Reshaping a minibinder against an ESAT-6-like protein

The starting design is a 93-residue minibinder that lays its third and fourth helices along the helices of an ESAT-6-like protein from Blautia.

Target: MAEYIEAATEPLSADKGTMEAELNAVCAELQQLFQEMEELDSMWDGPASQAFAVQFQTDYQIMQDIIENLKGFIQCMQYAADEYNKCENTIAELISAIRI

Starting design: DEERREIALDYADRIVEESDADTRDEAERLRDALRDVFGGDNVLEALIGLLRAAIRFRRAELRRLADDPDEETRRRFISRYQTLMRLLRAVFR

Predicted structure:
């Protein structure tokens, strides 16, 4: 089967609370990474600083996109079948993008 | 698929091999987190853990660079960061 993650892997709202807390902590650590990078950028001038700025902006956006997708994934899992219908399409797309 | 799994694990192995003693522990935690994505029971939890480990590894490298900003450390920082982003793209795309 191409799909190894089944809808029956994670029931109920208690898992939502735990995963949201973990994801919020990850978001806070990402903001700390951004802060630390900006502090380093202010200490460096010249070509190295420009390379960091370009690379960091791209990577920060990628990590933010991943966080948003995971948030959507968690939120979809907490609701009844009607809303789950739309969320399952989102979950299937995320799993396909992982390409396991 | 298995192809992307092998690519991602190869990137993680390179990150561990290229990490110095100050960042080796976080690089190994990143590799362990990646293995959990491919072999774990709860893939969503494992993906959150992988993202966390990637961010913590990057923060450890930034602190190493801020503490001793020589040119070789800076060059390796950029190279490993590119490898890390390729790893994340293989997993999350």
């Amino acid at each position: 089967m191409a799909e190894y993650i089944e809808a029956a892997t994670e029931p109920l709202s208690a898992d939502k609370g735990t995963m949201e807390a973990e994801l919020n902590a990850v978001c806070a650590e990402l903001q700390q990474l951004f802060q630390e990078m900006e502090e380093l950028d202010s200490m460096w001038d010249g070509p190295a600083s420009q390379a960091f700025a370009v690379q960091f902006q791209t990577d920060y956006q990628i990590m933010q996109d991943i966080i948003e997708n995971l948030k959507g994934f968690i939120q979809c899992m907490q609701y009844a079948a009607d809303e789950y219908n739309k969320c399952e399409n989102t979950i299937a797309e995320l799993i396909s993008a992982i390409r396991i | 698929d298995e192809e992307r799994r092998e690519i991602a694990l190869d990137y993680a192995d390179r990150i561990v091999e290229e990490s110095d003693a100050d960042t080796r522990d976080e690089a190994e935690r990143l590799r362990d987190a990646l293995r959990d994505v491919f072999g774990g029971d709860n893939v969503l939890e494992a993906l959150i853990g992988l993202l966390r480990a990637a961010i913590r590894f990057r923060r450890a490298e930034l602190r190493r660079l801020a503490d001793d900003p020589d040119e070789e450390t800076r060059r390796r920082f950029i190279s490993r960061y590119q490898t890390l982003m390729r790893l994340l793209r293989a997993v999350f795309r």

Binder helix 3 runs from target M19 past V26 and L33 to W44, a nonpolar strip bordered by acidic E22, E29 and E36. Helix 4 covers target F52, D59 and I66. All structures and binding effects here are computed predictions, not laboratory measurements. Each mutant is made from the parent, the best design so far, and substitutions always name binder residues.

1. Problem: What do R4H, F38R, R56F and L62M do together? Solution: Computed binding goes down. The mutant cannot be placed reliably on the target, so its contacts are unknown. Losing the salt bridge from R56 to target E29 may contribute.

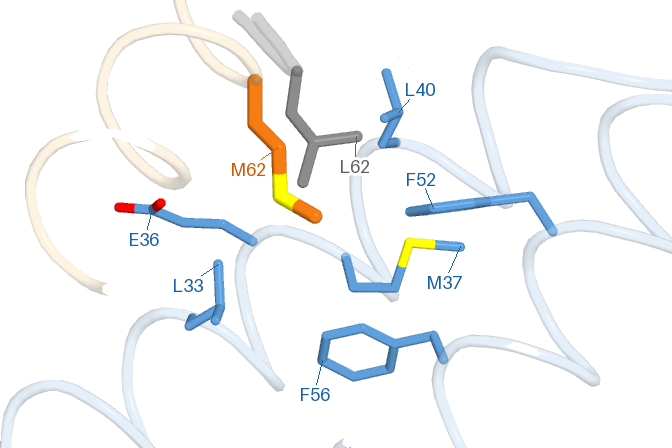
L62M near target L33, E36 and M37, with the old side chain gray, the new one orange and target residues blue. Each close-up shows one of several predicted models, with close polar atoms joined by dashes; the text goes by what most predictions agree on, which may be fewer bonds.

2. Problem: How do I55Y and R59Y fare? Solution: They bring a predicted loss. In the parent, I55 rests against target E29, L30 and L33, and R59 pairs with target E36. Two bulky rings may fit poorly here, though the modelled complex is too uncertain to tell.

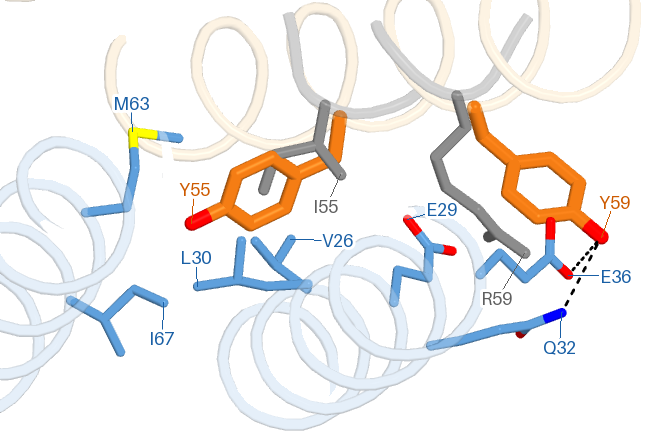
I55Y and R59Y near target E29, L30, Q32 and E36.

3. Problem: What follows from L65Q and L88I? Solution: Computed binding holds steady, and the parent stays. Glutamine keeps leucine's contacts with target L40 and W44, while position 88 only grazes the target either way.

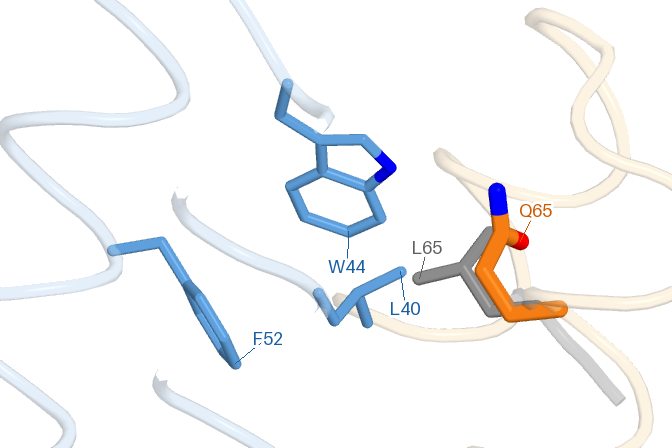
L65Q beside target L40, W44 and F52.

4. Problem: What happens with L62A and A66M? Solution: Computed binding goes up, and both carry forward. Position 62 gives up target L33, E36 and M37, while the longer M66 reaches target E36, E39 and L40. Binder P69 also meets target M43. Either reduced crowding or the new packing could be responsible.

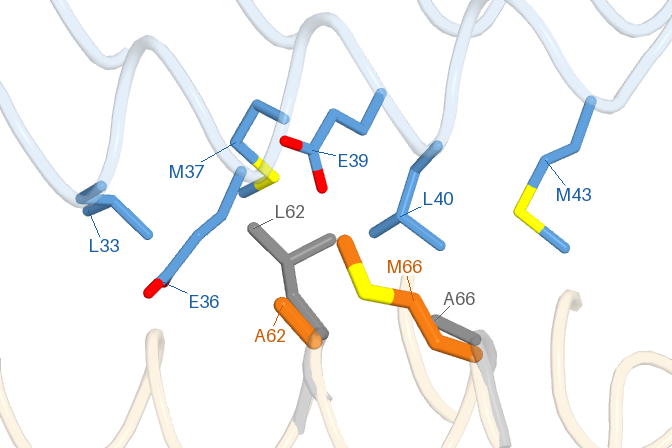
L62A and A66M near target L33, E36, M37, E39 and L40.

5. Problem: What comes of R58F and R93Q? Solution: A large predicted gain makes this the parent. F58 keeps target L33 and adds M63, and binder L44 and Y81 gain nonpolar contacts. Position 93 has no lasting contact before or after, so removing a charge from the hydrophobic surroundings of 58 is the likelier cause.

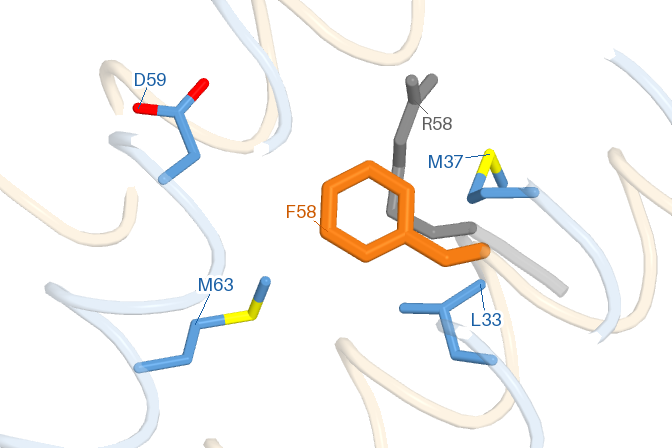
R58F among target L33, M37, D59 and M63.

6. Problem: How does a mutant with R59S, M66Y, F77M and I78L compare? Solution: Computed binding drops sharply. S59 trades salt bridges to target E29 and E36 for a hydrogen bond to E36. Y66 shifts from target E36 toward M43, M77 loses target M37, and L78 keeps target F52. The cost may be shared.

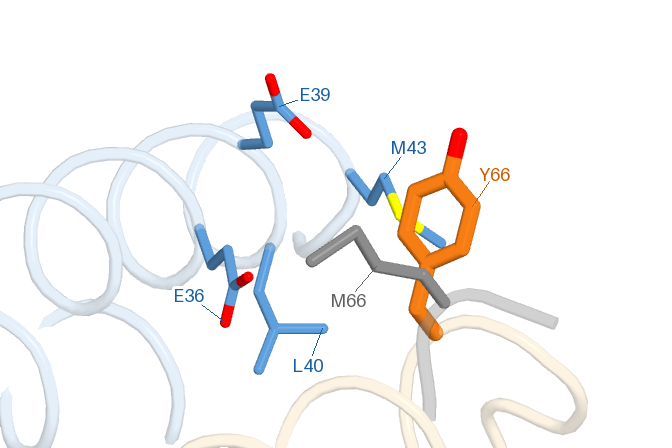
M66Y beside target E36, E39, L40 and M43.

7. Problem: What is the effect of E45I, Y81F and M85H? Solution: The predicted loss is large. Lacking a hydroxyl, F81 loses its hydrogen bond to target D59, although H85 makes one there. I45 meets target M19, but helix 3 loses packing against target E29, I66 and L70. No single cause stands out.

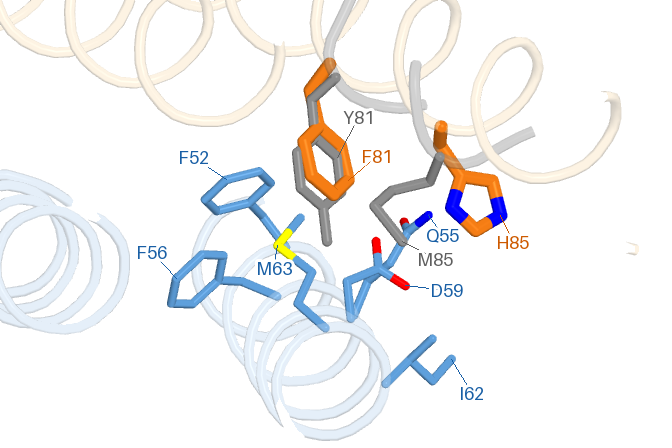
Y81F and M85H near target F52, Q55, F56 and D59.

8. Problem: Where do E45Q, R52L, P69L and I78L lead? Solution: To a predicted gain, so all four are kept. Q45 removes a negative charge near target E22, and L52 spreads from target V26 onto A25 and E29. L69 stays on target M43, while L78 adds target W44. Less repulsion and broader packing plausibly both help.

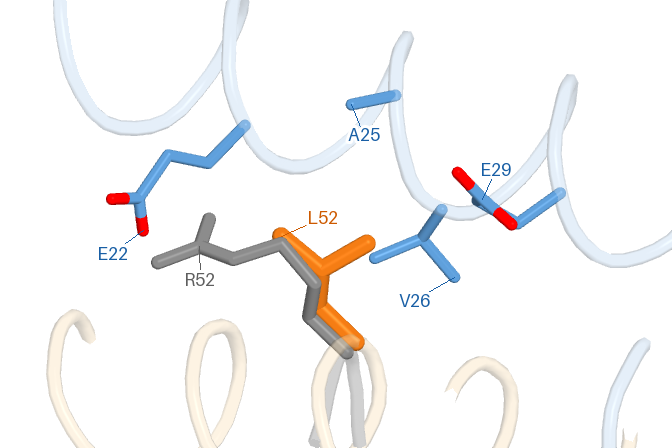
R52L beside target E22, A25, V26 and E29.

9. Problem: What do R56K, F58L, R74L and L78V change? Solution: Predicted binding is about the same, and none is adopted. K56 loses the salt bridge to target E29, L58 retains only target L33, and L74 keeps target W44, which V78 merely brushes. New contacts from binder R59, F77 and Y81 may compensate.

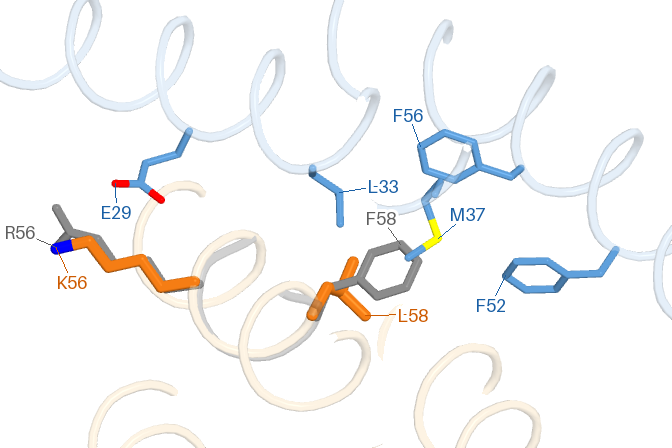
F58L and R56K near target E29, L33, M37 and F52.

10. Problem: How do L52K, F58Y, R59V and M66P perform? Solution: Computed binding goes down steeply. K52 gains a salt bridge to target E22, but V59 forfeits those to target E29 and E36. Y58 brings a hydroxyl into nonpolar surroundings. P66 loses methionine's contacts and, lacking a backbone NH, may distort helix 3.

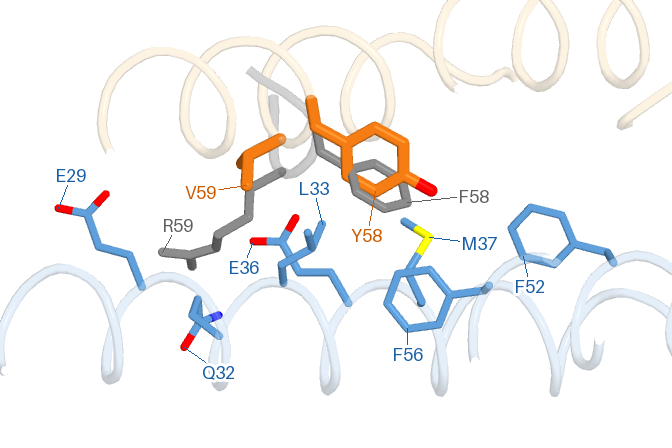
F58Y and R59V near target E29, L33, E36 and M37.

11. Problem: What results from R4K and D41G? Solution: There is little predicted change, so the parent remains. Neither position holds a stable contact with the target, before or after.

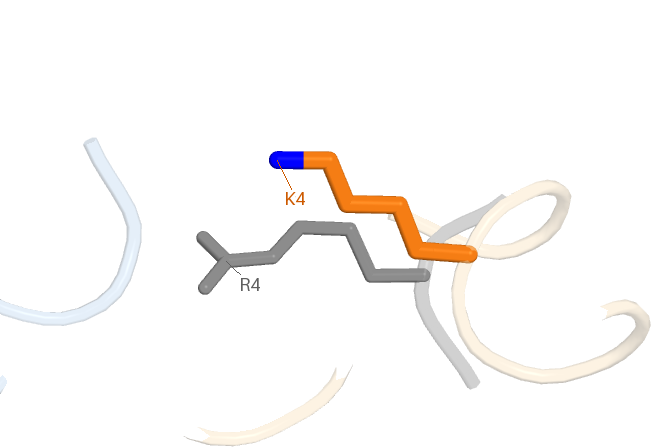
R4K, with no target residue near enough to draw.

12. Problem: What about D1S, F58I and R74Q? Solution: Computed binding rises, and this mutant becomes the parent. Q74 adds a hydrogen bond to target W44, which binder L69 now also touches. I58 keeps only target L33, and position 1 stays out of contact. The closer hold on W44 may explain the gain.

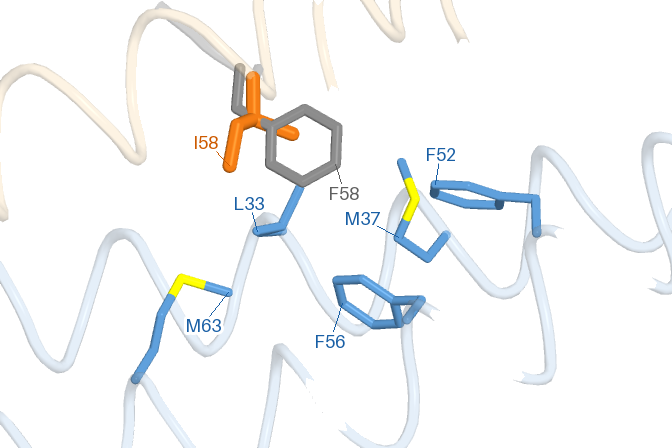
F58I among target L33, M37, F52 and F56.

13. Problem: How does the design respond to R63N and F92Y? Solution: Computed binding stays level, and neither is kept. N63 gives up a salt bridge to target E36, which therefore seems dispensable. Either ring at 92 lies against target I66.

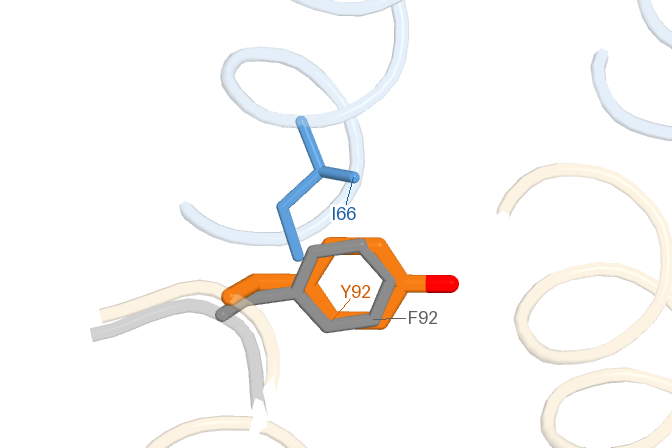
F92Y beside target I66.

14. Problem: What happens with R56K, R59S and Y81V? Solution: Predicted binding hardly moves, leaving the parent in place. Positions 56 and 59 lose their salt bridges, and V81 keeps only target F52. New hydrogen bonds, from S59 to target E36 and from Q45 to target E22, may partly offset this, but the contacts do not fully explain the tolerance.

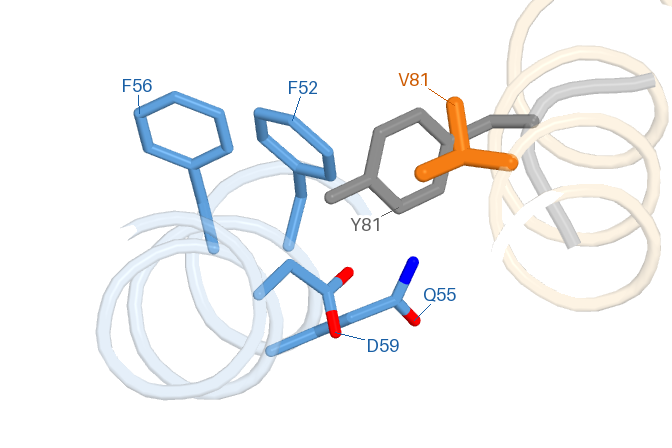
Y81V near target F52, Q55, F56 and D59.

15. Problem: What do L51F and I55V bring? Solution: A predicted loss. F51 adds target M63 and I67 to leucine's contacts, and V55 touches the same residues as isoleucine. Contacts alone do not account for this; the ring may crowd the site, or valine may fill its space less well.

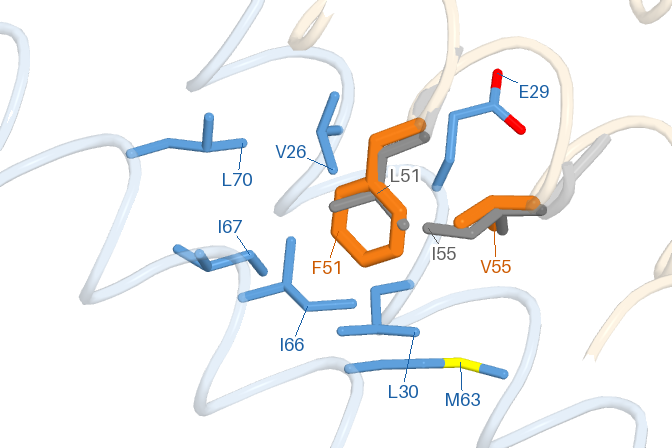
L51F and I55V near target V26, L30, M63 and I66.

16. Problem: How do D10A, Q45E and M66A compare with the parent? Solution: Computed binding is similar, and none carries forward. Position 10 makes no lasting contact, E45 restores a like charge near target E22, and A66 only skims target L40 and M43. Neither a neutral 45 nor methionine's reach appears essential.

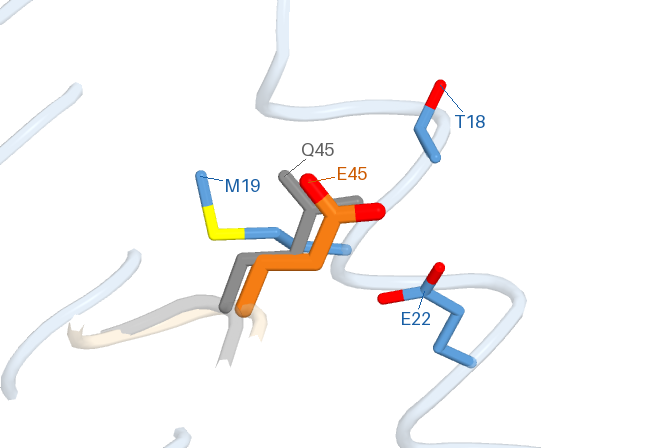
Q45E beside target T18, M19 and E22.

17. Problem: What follows from D22A, L44V, I58M and M66A? Solution: The prediction is essentially unchanged, as is the parent. V44 loses target I74, M58 adds target M63, and A66 again sheds packing, while position 22 stays off the interface. Small effects may cancel.

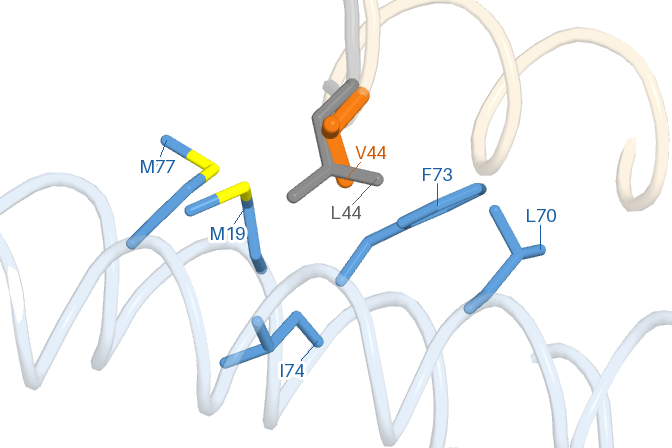
L44V among target M19, F73, I74 and M77.

18. Problem: What is the effect of I55E and A62L? Solution: They give a large predicted loss. E55 hydrogen-bonds to the backbone of target L30 but loses L33, and burying its charge is probably costly. L62 gains packing on target E36, M37 and L40, yet its bulk may contribute too. Binder I48 also slips off target L70.

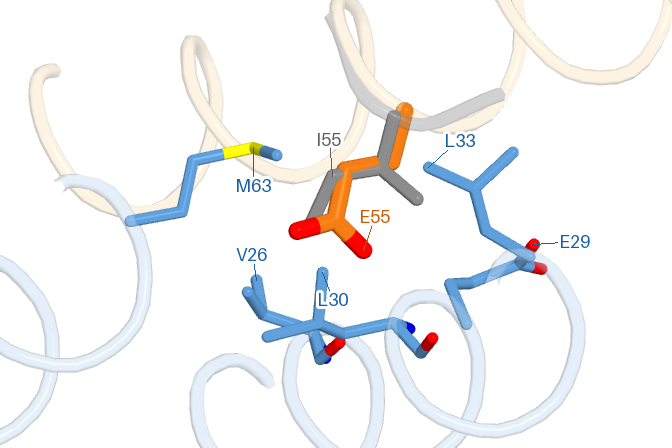
I55E near target V26, E29, L30 and L33.

The best design overall is mutant 12, with a large predicted gain over the start. It carries D1S, E45Q, R52L, R58I, L62A, A66M, P69L, R74Q, I78L and R93Q.

Final design: SEERREIALDYADRIVEESDADTRDEAERLRDALRDVFGGDNVLQALIGLLLAAIRFIRAEARRLMDDLDEETQRRFLSRYQTLMRLLRAVFQ

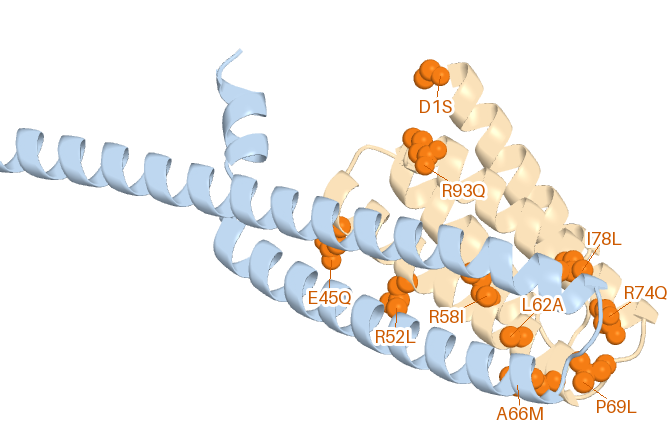
The final complex, with the target pale blue, the binder pale orange and side chains that differ from the start as orange spheres.

The predictions favor a hydrophobic face on binder helix 3, with L44, I48, L51, L52, I55 and I58 covering the target from M19 to L33. Position 58 appears to want a nonpolar side chain, with isoleucine, leucine, methionine and phenylalanine all accommodated. Position 55 looks stricter, since every mutant replacing its isoleucine shows a predicted loss. Small alanine is favored at 62. Around target W44 and F52, the preferred arrangement is nonpolar L69, F77 and L78 with a hydrogen-bonding Q74.

At the acidic edges, binder R56, R59 and R63 pair with target E29 or E36, and Y81 and R89 engage target D59, though several of these links can go with little predicted cost. The predictions argue against charge at 55 or 58, extra bulk at 51, 55 or 62, and proline within helix 3. Because every mutant combines substitutions, each of these preferences remains an inference.